# Side-chain changes in a minibinder against a retroviral integrase

## The starting design and its site

The starting design is a 94-residue helical minibinder directed at the integrase catalytic domain of the Gag-Pol polyprotein from avian leukosis virus subgroup A. None of these binders was made or assayed; all structures and binding effects are predictions.

Target sequence: RGLGPLQIWQTDFTLEPRMAPRSWLAVTVDTASSAIVVTQHGRVTSVAAQHHWATAIAVLGRPKAIKTDNGSCFTSKSTREWLARWGIAHTTGIPGNSQGQAMVERANRLLKDKIRVLAEGDGFMKRIPTSKQGELLAKAMYALNHFERGENTKTPIQKHWRPT

Starting design: MSKDFKEVLKIVKKLLKAVKEGDEEKAIKLVMELIKVRSKLVNYPELKFKAQQAIVDLIIAIGYEANGGKVDYERAKKILEEFEKEVKELEKKE

Computed backbone of the complex, before any changes:
Amino acid sequence: RGLGPLQIWQTDFTLEPRMAPRSWLAVTVDTASSAIVVTQHGRVTSVAAQHHWATAIAVLGRPKAIKTDNGSCFTSKSTREWLARWGIAHTTGIPGNSQGQAMVERANRLLKDKIRVLAEGDGFMKRIPTSKQGELLAKAMYALNHFERGENTKTPIQKHWRPT
Amino acid sequence: MSKDFKEVLKIVKKLLKAVKEGDEEKAIKLVMELIKVRSKLVNYPELKFKAQQAIVDLIIAIGYEANGGKVDYERAKKILEEFEKEVKELEKKE
């Protein structure tokens, strides 16, 4: 957990069958603000991770460090060089120890639950039609970032840009 | 011209210079400045969206995928020229 916004991010890929055929969601959470960025991908690759982080940086700014599991997309030479070019430190968890990714695992659950609620509200009980997936994912991300969550009196976006 | 549009255009012009000079470090620093300026565009949601699109494309161009791990300065230049045009067009509508 970072002491302020843009210190430590957690990033993971998670499978969301409702978004088939591009069913892999790349999810980043800022560990201080709880702000979330999500992008949709067909495969888990180094390129997908780098494109996801380009979006996350554009939305949230550049973090000091990103924490991931030790999946090959995150530990590849291409990804290490990409992160070094942008001046971003990279850490991985101890193999077999999932506690180090707790915040992104929670973000995954919140995101999937929001996707389910929005999809079912639109009448999509299983797969979301391809033409609707982008808008629905954007709505889910907006809801998670722009409404108060839990005991906080500020939204994640408010905490991210105005941390006091 | 509003202060927000002026601030965005100022950074775009500096970025174009850095890209034309092949100054990678300065280009990265200026992209980070553009990200900060974008975060403050509360009154201009269309400009804020266009800035996000340009920033993503710039980070990818600076991320070297199309040019074997080197900055794609030609693509970065095109992105900036197109974004500059879009900013000016949006300013006229405002």

Binder helices 2 and 3 lie across a largely helical, nonpolar patch formed by target Ala54, Ile57, Ala58, Val59, Trp82 and Trp86. Target His51, Arg62 and Arg85 add polar groups, and Arg85 forms a salt bridge with binder Glu24. Each round modifies the current lead, initially this design, and only changes that improve on it are carried forward.

## Helix 2 and the supporting helix 1

Round 1 makes the change Val31→Arg in helix 2, where the valine rests against target Trp86. Computed binding goes down sharply. No reliable binding arrangement emerges, probably because a long, charged side chain is hard to accommodate in a snug nonpolar contact.

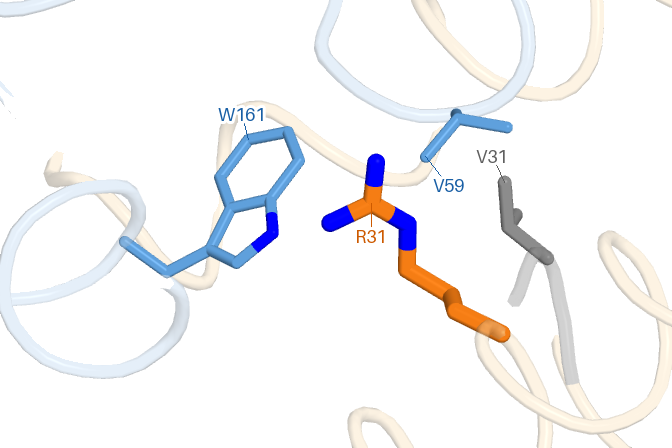
Val31→Arg near target Val59 and Trp161, with the old binder overlaid on the new pose (old side chain gray, new orange, target residues blue). These views use one predicted model apiece and draw its polar contacts as dashes; the description keeps to bonds found in a majority of the models.

Round 2 tests Ile11→Val in helix 1, at a position with no persistent target contact. The variant outperforms the start in silico and becomes the current lead. Val11 does not engage the target either, so contacts do not explain the gain; a shift in the binder's internal packing is one possibility.

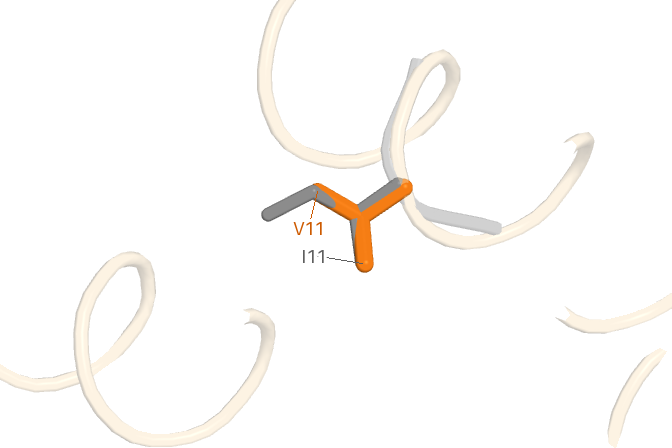
Ile11→Val, with no target residue near enough to show.

In round 3, Arg38→Lys replaces a helix 2 residue that only grazes target Ala58 and Val59. Computed binding goes up, and Lys38 joins Val11 in the current lead. The lysine hydrogen-bonds to the backbone of both target residues. They lie near the end of a helix, where exposed carbonyls may suit a compact ammonium group better than arginine's broad guanidinium.

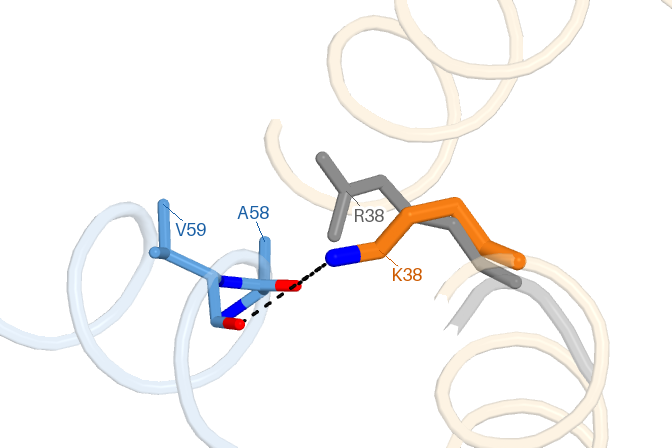
Arg38→Lys beside target Ala58 and Val59.

Round 4 introduces Ser39→Val, where the serine lies against target Trp161. Computed binding is essentially unchanged, and Ser39 stays. Valine keeps the tryptophan contact, while binder Val56 gains one with target Thr55. Position 39 appears to accept either small side chain, with no reward for added hydrophobicity.

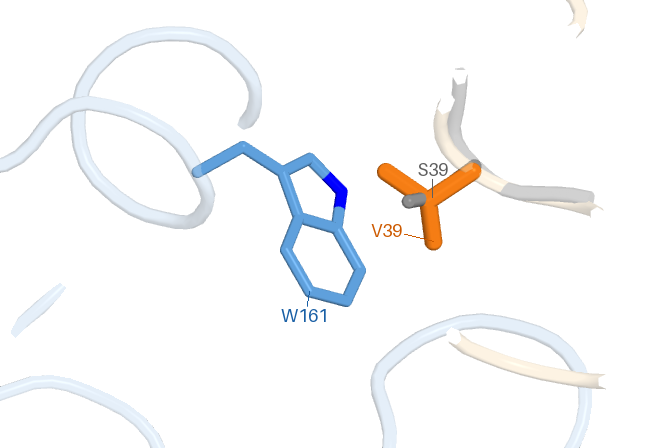
Ser39→Val next to target Trp161.

## Helix 3 and the adjoining loop

Round 5 examines Ile60→Glu in helix 3, where the isoleucine contacts target His51. The variant underperforms in silico and is dropped. Glu60 remains against His51 and adds a hydrogen bond to it. Other contacts appear elsewhere, but binder Ile35 loses target Ile57. The new hydrogen bond may not repay the cost of partly removing a carboxylate from water.

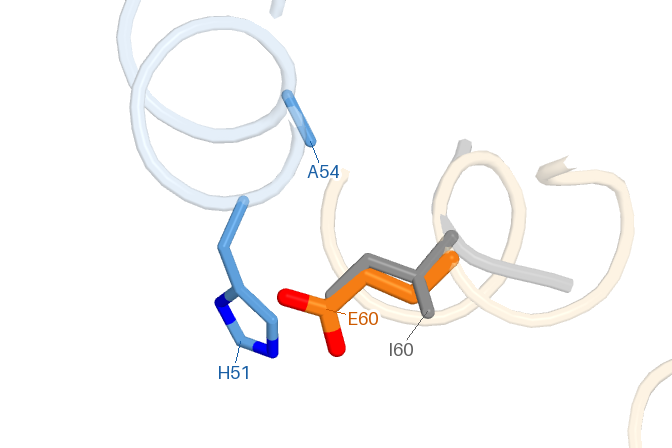
Ile60→Glu with target His51 and Ala54.

The change in round 6 is Ile59→Phe, at a binder residue nestled among target Ala54, Ile57 and Trp86. A large fall in computed binding follows, so the isoleucine is retained. The variant yields no dependable model of the complex, which suggests that a rigid aromatic ring does not fit this space.

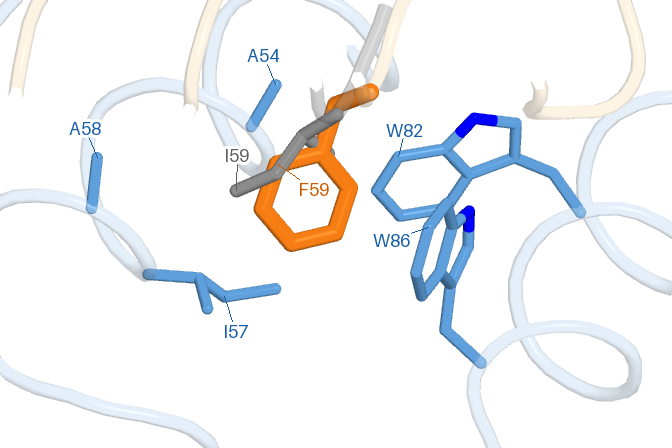
Ile59→Phe among target Ala54, Ile57, Ala58, Trp82 and Trp86.

Round 7 alters the loop with Gly69→Tyr, where the glycine backbone hydrogen-bonds to target Arg85. Computed binding goes down, and the current lead stands. Tyr69 preserves that bond, touches target Ser78 and Glu81, and hydrogen-bonds to Glu81, while binder Ile35 again loses target Ile57. The loop may depend on glycine's backbone freedom, or the ring may nudge the binder out of its preferred seating.

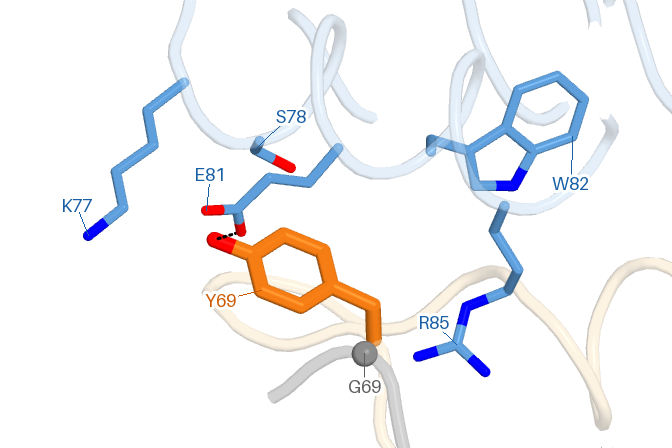
Gly69→Tyr with target Lys77, Ser78, Glu81, Trp82 and Arg85.

In round 8, Gln52→Phe replaces a helix 3 residue lying over target Ala58 and Val59. This variant underperforms by a wide margin in silico and is set aside. Phe52 touches the same pair, but binder Lys38 loses its hydrogen bond to target Val59, and binder Ser39 parts from target Trp161. The ring's bulk may disturb the fit of the surrounding helices.

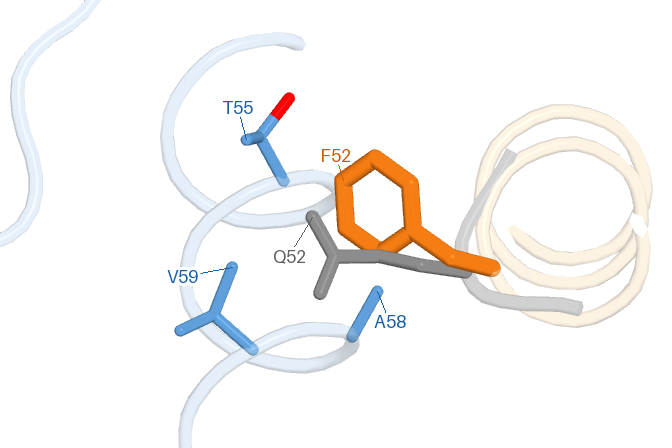
Gln52→Phe near target Thr55, Ala58 and Val59.

Round 9 tests Lys70→Gln in the loop, where the lysine makes only marginal contact with target Arg85. Computed binding holds about level, and the change is not kept. Glutamine is similarly peripheral, so removing a positive charge near the arginine seems to matter little.

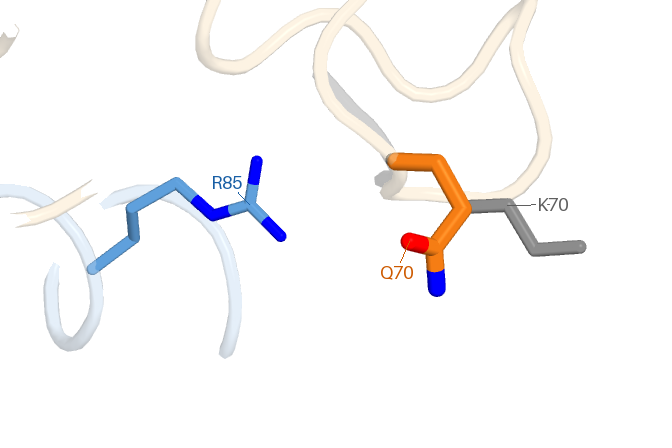
Lys70→Gln beside target Arg85.

Round 10 combines Val56→Ile and Ile59→Leu in helix 3. The valine lightly brushes target Ala54, Thr55 and Ala58, and the original isoleucine sits against target Ala54, Ile57 and Trp86. Computed binding drops steeply, and neither change is adopted. Ile56 now presses on target Thr55 and Ala58, and Leu59 keeps its predecessor's partners, but binder Ile35 loses target Ile57. The nonpolar center appears sensitive to side-chain shape, although the effects of the two changes cannot be separated.

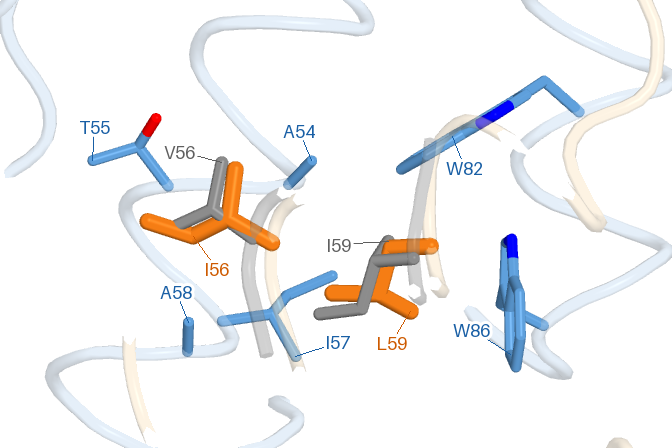
Val56→Ile and Ile59→Leu with target Ala54, Thr55, Ile57, Ala58, Trp82 and Trp86.

Round 11 applies Gln52→Leu to the glutamine covering target Ala58 and Val59. In silico the variant roughly matches the current lead, which keeps Gln52. Leucine maintains both contacts, while binder Lys38 loses its hydrogen bonds to the target backbone and binder Ser39 leaves target Trp161. New contacts from binder Ile62 and Tyr64 may compensate. Since similar losses accompany Phe52, its penalty more plausibly reflects ring size or shape than those losses alone.

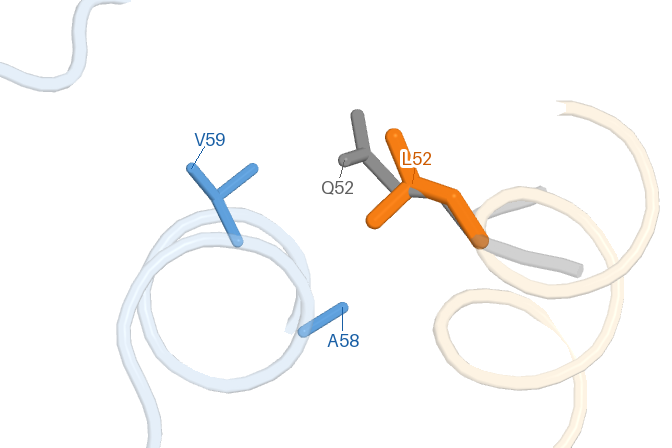
Gln52→Leu beside target Ala58 and Val59.

## Helix 1 and the borders of the nonpolar patch

Round 12 introduces Val12→Leu in helix 1, where the valine has no lasting contact with the target. Computed binding goes down, so Val12 remains. Leucine also stays off the target, but binder Ile60 loses target His51, and binder Ile62 and Glu65 gain backbone hydrogen bonds to target Arg85 and Gln50, respectively. The larger side chain may act indirectly by shifting the binder's helices.

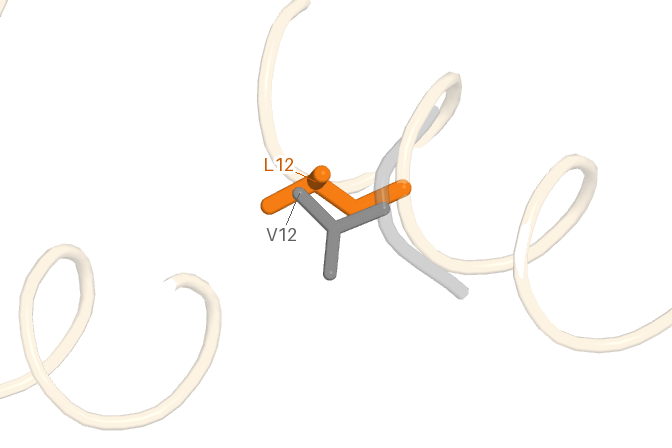
Val12→Leu, with no target residue close enough to appear.

Round 13 pairs Lys38→Ile with Ile55→Val. The lysine hydrogen-bonds to the backbone of target Ala58 and Val59, and binder Ile55 leans on Ala58. The pair underperforms in silico and is discarded. Ile38 makes no stable target contact, Val55 still reaches Ala58, and binder Gln52 loses target Val59. Removal of the lysine's hydrogen-bond donor is a plausible cause, but the smaller residue at position 55 may also contribute.

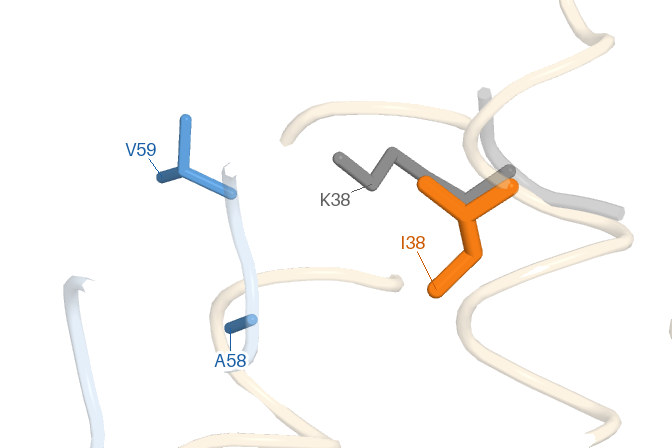
Lys38→Ile near target Ala58 and Val59.

Round 14 combines Met32→Asp in helix 2 with Tyr64→Gly in the loop. The methionine lies against target Arg62 and Trp86, whereas the tyrosine has no consistent target partner. Computed binding rises substantially, and both changes enter the current lead. Asp32 forms a salt bridge with Arg62, and Gly64 just reaches target Arg85. Binder Ile60 gains contact with target Ala54, and the binder Ile62 backbone hydrogen-bonds to Arg85, a bond also seen in variants that do not improve. Charge pairing and a less hindered loop could each help, but neither change is tested alone.

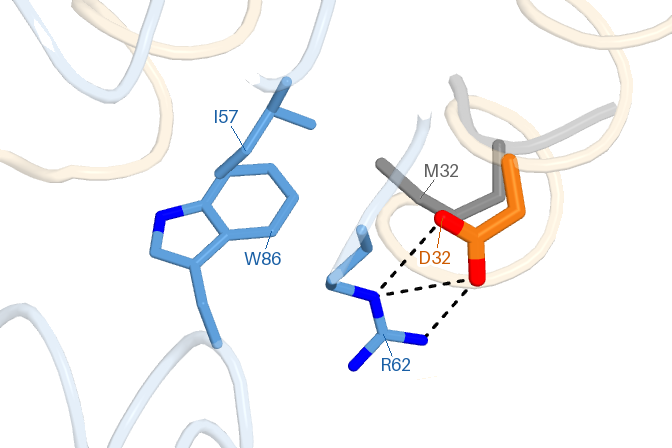
Met32→Asp with target Ile57, Arg62 and Trp86.

## The assembled interface

The best design overall comes from round 14 and carries Ile11→Val, Met32→Asp, Arg38→Lys and Tyr64→Gly. It far outperforms the start in silico, and its interface is predicted with confidence.

Final design: MSKDFKEVLKVVKKLLKAVKEGDEEKAIKLVDELIKVKSKLVNYPELKFKAQQAIVDLIIAIGGEANGGKVDYERAKKILEEFEKEVKELEKKE

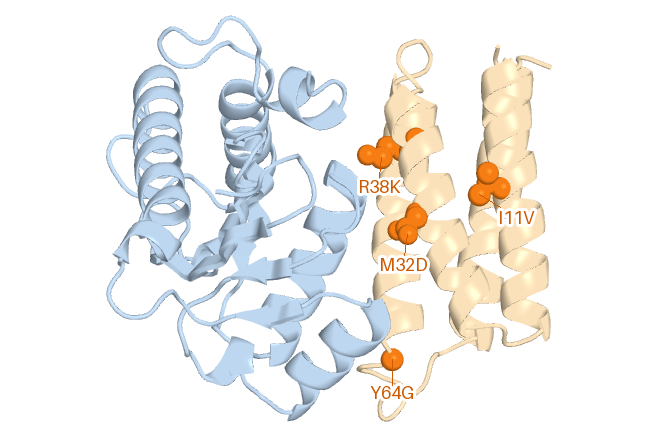
The whole final complex, with the target pale blue, the binder pale orange and side chains that differ from the start as orange spheres.

The predictions favor a closely fitted aliphatic center. Binder Ile28, Val31 and Ile62 meet target Trp86, while binder Ile35, Ile55, Ile59 and Ile60 cover the stretch from target His51 to Ala58. Around this center, they favor matched polar partners: acidic residues at binder positions 24 and 32 for target Arg85 and Arg62, lysine at 38 for the target backbone, and binder backbone groups at 62, 63 and 69 for Arg85. Asp32 is supported only together with Gly64. Away from the interface, valine is preferred over the larger residues examined at binder positions 11 and 12.

Valine at binder position 39, leucine at 52 and glutamine at 70 are tolerated without computed benefit. The predictions disfavor arginine at 31, glutamate at 60, aromatic rings at 52, 59 and 69, and the paired changes tried at 56 and 59 and at 38 and 55. On this surface, fit and well-placed charge appear to matter more than additional contacts.